Designing a minibinder for a YjbF family lipoprotein

The binder in this tutorial covers a patch of beta strands, bordered by a helix and loops, on a YjbF family lipoprotein from Paracoccaceae. The patch mixes nonpolar side chains with polar ones, glutamine in particular. All structures and binding outcomes here are computer predictions, not measurements.

The target sequence, possibly one domain of the protein: MALVLAALAGCSNGGAGTFTRIGESLVATLATADPDAPAPTVTRARLNEIPYATISVATDATAPAYLVPLADNGGYLDYRDQAGNSVRMFGGALAGFQAVGFDLEGVRHDERDPIAHATPLALWPTEVWREYQFSQRDLGPYSIVLKCVMQPQGFETIEIVEVTYQLVRVVETCRNVRREVTNTYWMVAGTGFIWKSRQWAGPKLGHLTIEIIRPYSSS

The starting binder, 67 residues long: MEELLKKLMEELKEDGDELQKAYKEAMEKASEEDKEEVRKIHNAIFMKLSEIFDALQEELEKEAKKE

Here is the predicted structure of the unmutated complex.
Amino acid sequence: MALVLAALAGCSNGGAGTFTRIGESLVATLATADPDAPAPTVTRARLNEIPYATISVATDATAPAYLVPLADNGGYLDYRDQAGNSVRMFGGALAGFQAVGFDLEGVRHDERDPIAHATPLALWPTEVWREYQFSQRDLGPYSIVLKCVMQPQGFETIEIVEVTYQLVRVVETCRNVRREVTNTYWMVAGTGFIWKSRQWAGPKLGHLTIEIIRPYSSS
Amino acid sequence: MEELLKKLMEELKEDGDELQKAYKEAMEKASEEDKEEVRKIHNAIFMKLSEIFDALQEELEKEAKKE
């Protein structure tokens, strides 16, 4: 197995794509949807075998998939599972999503988006705008622009695979003339680090729940 | 000391819940022109609570390191 991941053909300078296949859980939320199946049990010990930064991503209908970074392009991290689904993050902000039949090409945001960089809660703006950009075979390119209002709402204890965190819950209510959606962030108030979020990824998929298993640090 | 800090942390979480409940009631009763001010007041109070929350968590971490 290790010799395959040392594969010399096709590796970029990042190399993260080949490592995804060694350490990736085969439970892929984006590739399978069986709402009646029990969620697989994943332990921290199992996840510690993955030697890279790791996030988990789930939809409302599926168990979490565990993704590792494939590339770092100017702060845009492309996380991928073994099924070929990818989630692009810029800091804590969902910036893209690609799976069979569901493509979020990008999310444009305010210059001072507090989700994109760890921003202490005291410095969060009251409102931001977000532009969700889609490409889908039958629909062509289009975008949805929303005005989002930030509202801290409480303190919660959150567990992420056997580890607990004491966090602030912030709700972002985003709307335009046609729709209203919410994004939720669980963060450390003093530093702005987001351990968990529930972020809208478009009208067809709905929300992704994203949890940080092991934070990314640039080298 | 650790037990006291944990109790204070739980009380602060309850205070956050009560603040949220009061905010929801105020927003339901507020006129459209007053809703922005209600939100600003809520956020200002919440920021004070979050400062206390961070301080308690910092002290709890210090107590957990004591033998």

The binder meets the target with two helices. Each candidate is made from the best design so far, called the template, and compared with it. Edited positions always belong to the binder.

On the first helix, binder Q20 rests against target Q153, and binder Y23 hydrogen bonds to target Q151. With Q to W at position 20 and Y to E at position 23, would you expect a stronger or weaker binder? Far weaker, by prediction, so the template stays. The candidate cannot be placed reliably on the target, leaving no contacts to show which edit is responsible.

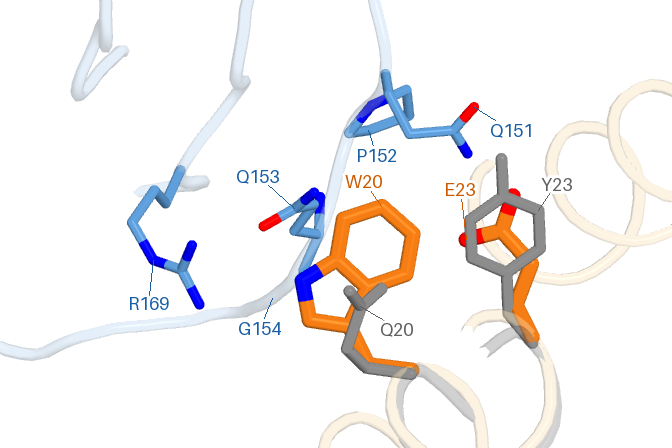
Q to W at position 20 and Y to E at position 23 are overlaid on the template's pose near target Q151 and Q153, with old side chains gray, new ones orange and target residues blue. Throughout, dashed lines are the polar contacts of just the one model drawn; the text counts only contacts that most of the models share.

On the second helix, binder F46 nestles among target L121, V168 and the stretch from P152 to F155, while binder S50 touches F155. Is binding lost with F to L at position 46 and S to R at position 50? Yes, predicted binding declines steeply, and both edits are dropped. No dependable complex emerges. Leucine may underfill the ring's space, arginine may crowd the site, or both.

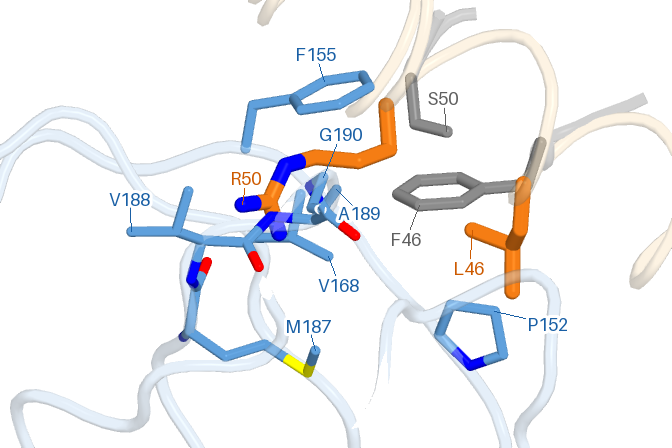
F to L at position 46 and S to R at position 50 are overlaid on the template's pose near target P152, F155 and V168.

Farther along from F46 and its largely nonpolar surroundings, binder Q57 leans on target Q166. Is F to W at position 46, with Q to I at position 57, harmful or helpful to the complex? Harmful, as modelled, and the template stands. The bound arrangement is uncertain, so a poor fit for the larger ring is only a guess.

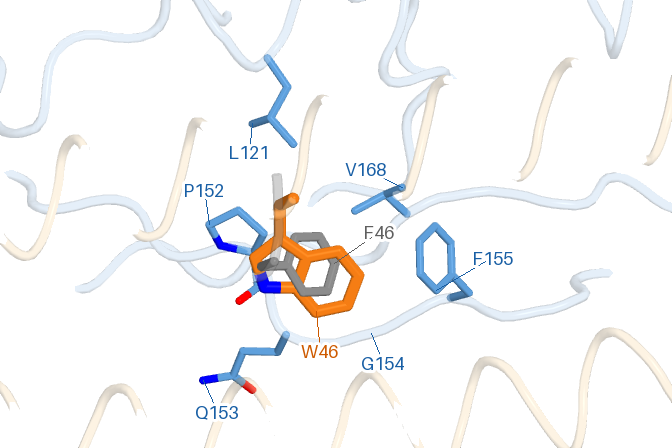
F to W at position 46 is shown among target L121, P152, F155 and V168.

Binder F53 lies against target F155, Q166 and L167, sharing Q166 with binder Q57. What's the binding verdict on F to L at position 53 and Q to H at position 57? Unfavorable: much weaker predicted binding, so neither is kept. Losing the broad aromatic face could matter, but there is no trustworthy placement to confirm it.

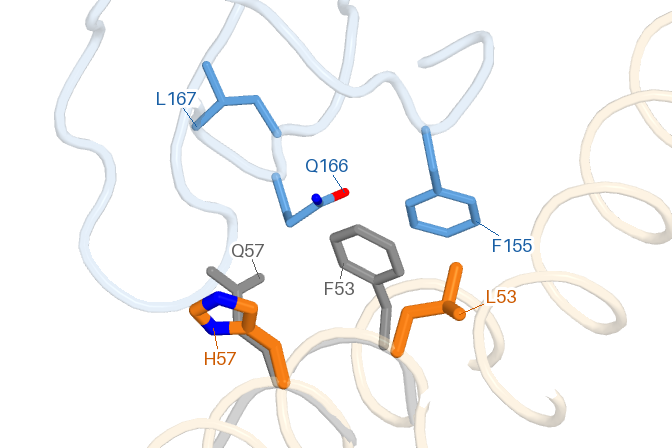
F to L at position 53 and Q to H at position 57 are overlaid on the template's pose beside target F155, Q166 and L167.

Binder Y23 both touches and hydrogen bonds to target Q151, and binder M47 meets L121 and A122 on the target's helix. What is the net effect of Y to H at position 23 and M to V at position 47? A large gain in predicted binding, and this candidate becomes the template.

H23 keeps the hydrogen bond, and V47 keeps both nonpolar partners. Elsewhere, binder M9 now reaches target Q166, and binder Q20 bonds to target Q151. Binder H42 and N43 give up their bonds to Q151, with H42 bonding instead to the backbone of target P152. The smaller side chains may let the helices settle more comfortably, though neither edit can be credited alone.

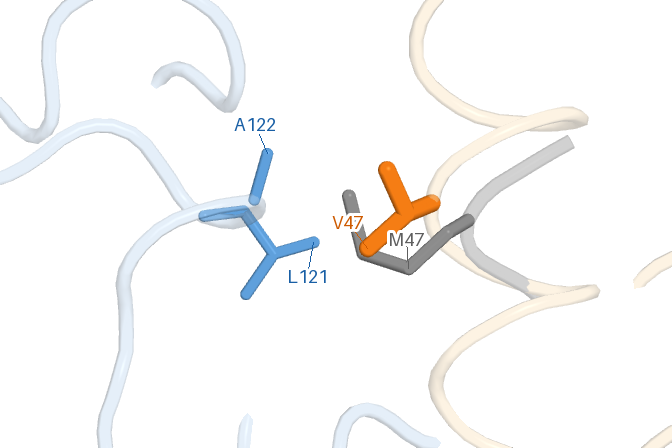
M to V at position 47 is shown beside target L121 and A122.

Binder H23 now bonds to target Q151, while binder F53 still covers target F155, Q166 and L167. Would H to M at position 23 and F to Y at position 53 make a stronger or weaker binder? Much weaker, as computed, and the template is unchanged. M23 touches Q151 without a hydrogen bond, and Y53 bonds to Q166 but leaves L167. Binder K13 also loses its bond to Q166, and binder F46 parts from target L121. New contacts with target V149 and M150 apparently cannot compensate.

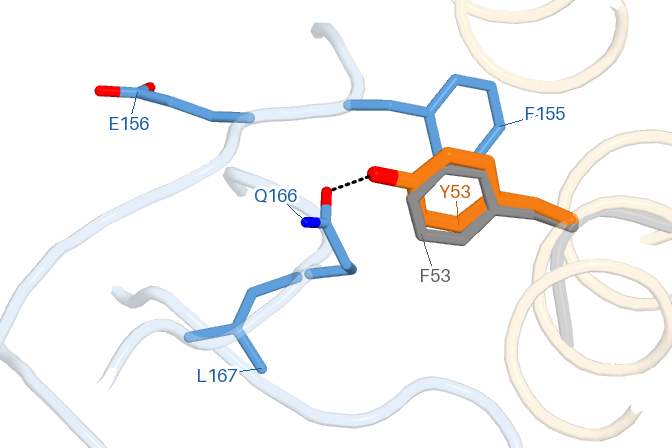
F to Y at position 53 is shown with target F155, Q166 and L167.

The rings of binder F46 and F53 both press against target F155. Is binding lost with F to Y at position 46 and F to V at position 53? Yes, it is predicted to fall sharply, and the candidate is set aside. Its position on the target is unresolved. Burying a hydroxyl at 46 or shrinking the side chain at 53 could each be costly.

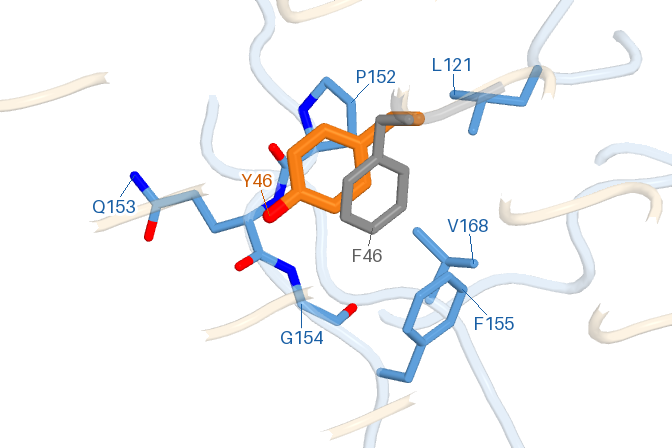
F to Y at position 46 is overlaid on the template's pose among target L121, P152, F155 and V168.

Binder Q20 bonds to target Q151 and touches Q153, and binder S50 sits against target F155. Is Q to Y at position 20, with S to A at position 50, harmful or helpful? Helpful to predicted binding, and both edits join the template. Y20 lies against Q153 and hydrogen bonds to it in place of Q151, while A50 stays against F155. Alanine favors helices and may suit this nonpolar spot better than serine, but its contribution cannot be separated from tyrosine's.

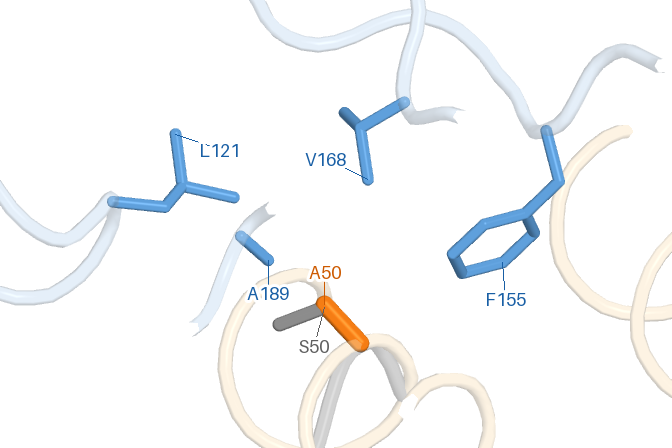
S to A at position 50 is shown with target L121, F155, V168 and A189.

Binder L5 and D15, on the first helix, have no lasting contact with the target. What's the verdict on L to I at position 5 and D to A at position 15? Indifferent: no real change in predicted binding, so the template stays. Neither new residue engages the target, and binder F46 loses touch with target Q153 at little apparent cost.

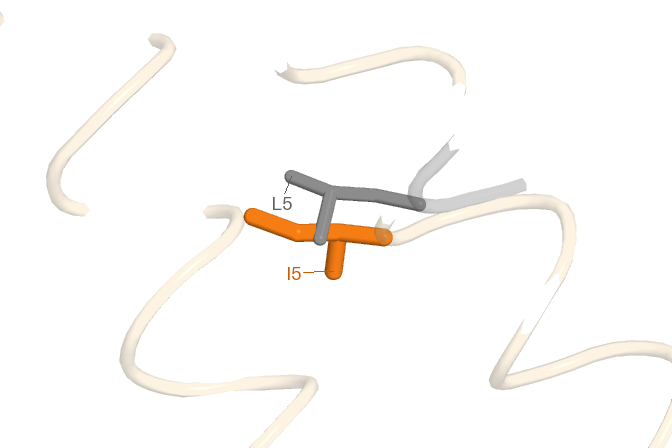
L to I at position 5 is shown, with no target residue close enough to draw.

Binder A50 contacts target F155, whereas binder E58, on the same helix, has no regular target partner. What is the net effect of A to G at position 50 and E to A at position 58? A large loss in modelled binding, and the edits are discarded. G50 only grazes target F155 and A189, A58 stays unengaged, and binder F46 loses target L121. Glycine is the likelier cause, since it removes a packing methyl group and tends to loosen helices.

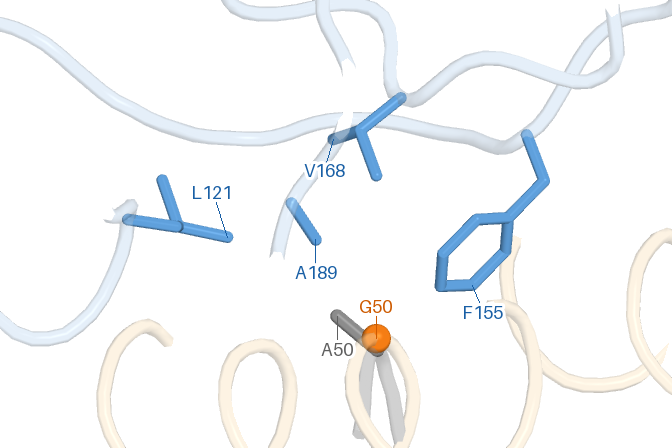
A to G at position 50 is shown with target L121, F155, V168 and A189.

Binder F46 reaches target L121 and V168 as well as the strand, and binder D54 hydrogen bonds to the backbone of target G190 in a loop. Would F to W at position 46 and D to E at position 54 give a stronger or weaker binder? Weaker, the prediction says, so the template holds. The longer E54 touches target V188 and A189 and bonds to the backbone of A189 and G190. However, W46 loses L121 and V168, and binder A50 separates from target F155. The lost nonpolar packing seems to outweigh the added loop contacts.

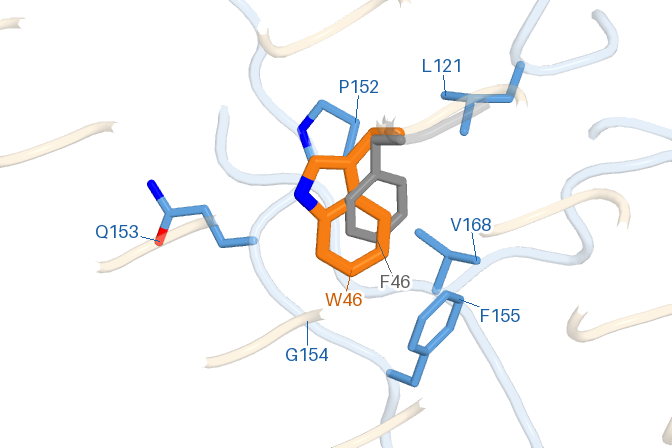
F to W at position 46 is shown with target L121, V168 and P152 through F155.

Binder L12 just brushes target F155, and binder S31 sits in a loop without a consistent target contact. Is binding lost with L to V at position 12 and S to G at position 31? No, it is predicted to be preserved, though the edits are not adopted. V12 makes firmer contact with F155, and G31 stays out of the interface. An added contact need not improve a design.

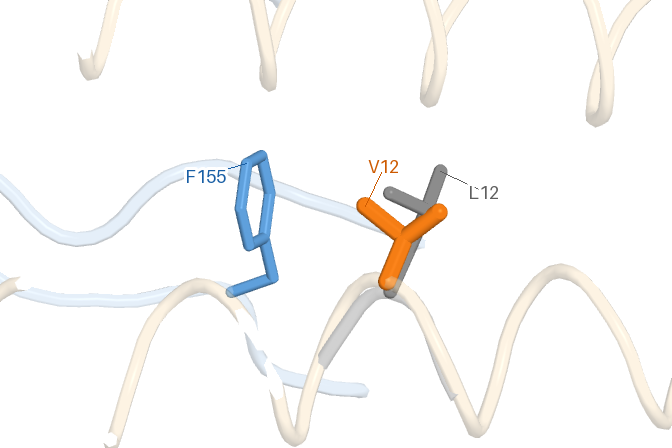
L to V at position 12 is shown beside target F155.

The template still has F46 against target L121, V168 and the strand, and D54 bonded to target G190. Is F to Y at position 46, with D to Q at position 54, harmful or helpful? Very harmful to the computed complex, and neither is retained. Y46 loses target L121, Q153 and V168, while Q54 forfeits the backbone bond and merely skims target V188. Binder K13 loses its bond to target Q166 and binder A50 leaves target F155, although binder R39 reaches target T126. The hydroxyl may displace the ring, and glutamine may suit the loop less than a carboxylate does.

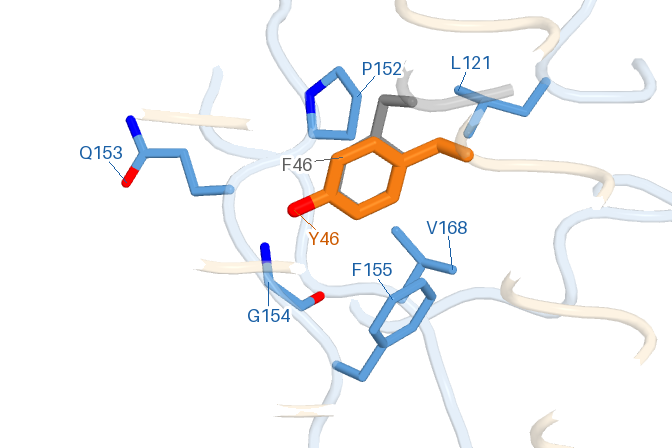
F to Y at position 46 is shown among target L121, Q153, F155 and V168.

Binder A50 and F53 both meet target F155, with F53 extending to target Q166 and L167. What's the verdict on A to L at position 50 and F to V at position 53? Unfavorable: far weaker expected binding, and the template remains. No reliable bound structure is found. Adding bulk at one position apparently does not replace a ring removed from another.

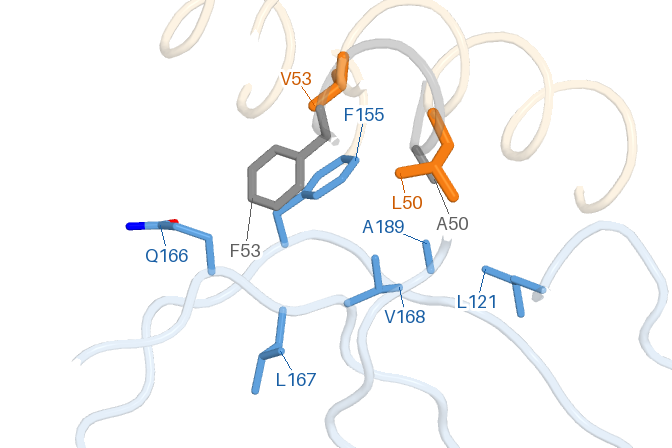
A to L at position 50 and F to V at position 53 are shown with target F155, Q166, L167 and V168.

Binder K40, on the second helix, makes glancing contact with target T126, and binder F46 occupies its site by target L121, F155 and V168. What is the net effect of K to F at position 40 and F to Y at position 46? A large predicted loss of binding, leaving the template as it is. The placement is too uncertain to explain this, but the earlier losses involving Y46 cast suspicion on the tyrosine.

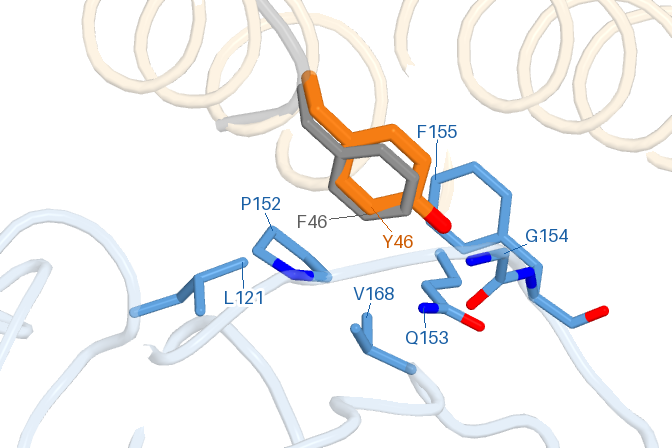
F to Y at position 46 is overlaid on the template's pose near target L121, F155 and V168.

The best design overall combines Q to Y at position 20, Y to H at position 23, M to V at position 47 and S to A at position 50. It is predicted to bind far better than the start.

Its sequence: MEELLKKLMEELKEDGDELYKAHKEAMEKASEEDKEEVRKIHNAIFVKLAEIFDALQEELEKEAKKE

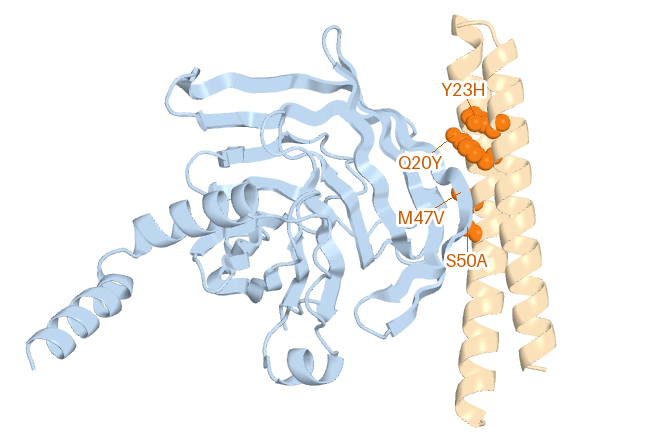
The whole final complex is shown with the target pale blue, the binder pale orange and the side chains that differ from the start as orange spheres.

The predictions favor a binder whose second helix surrounds target F155 with closely fitted nonpolar side chains. Phenylalanine at 46 also reaches target L121 and V168, and phenylalanine at 53 reaches target Q166 and L167. Leucine at 49 and a small alanine at 50 lie against F155, while a compact valine at 47 meets the target's helix.

Around this core, they favor hydrogen bonding partners: binder K13 for target T157 and Q166, binder Y20 for target Q153, binder H23 for target Q151, and binder H42 and D54 for the target backbone at P152 and G190, respectively.

Because the edits come in pairs, these individual preferences are inferences. Still, every candidate that replaces F46 or F53 is predicted to bind worse, even when the replacement is another aromatic. The predictions favor keeping both rings, avoiding glycine or bulky residues at 50, and declining new contacts at the rim when they cost packing at the center.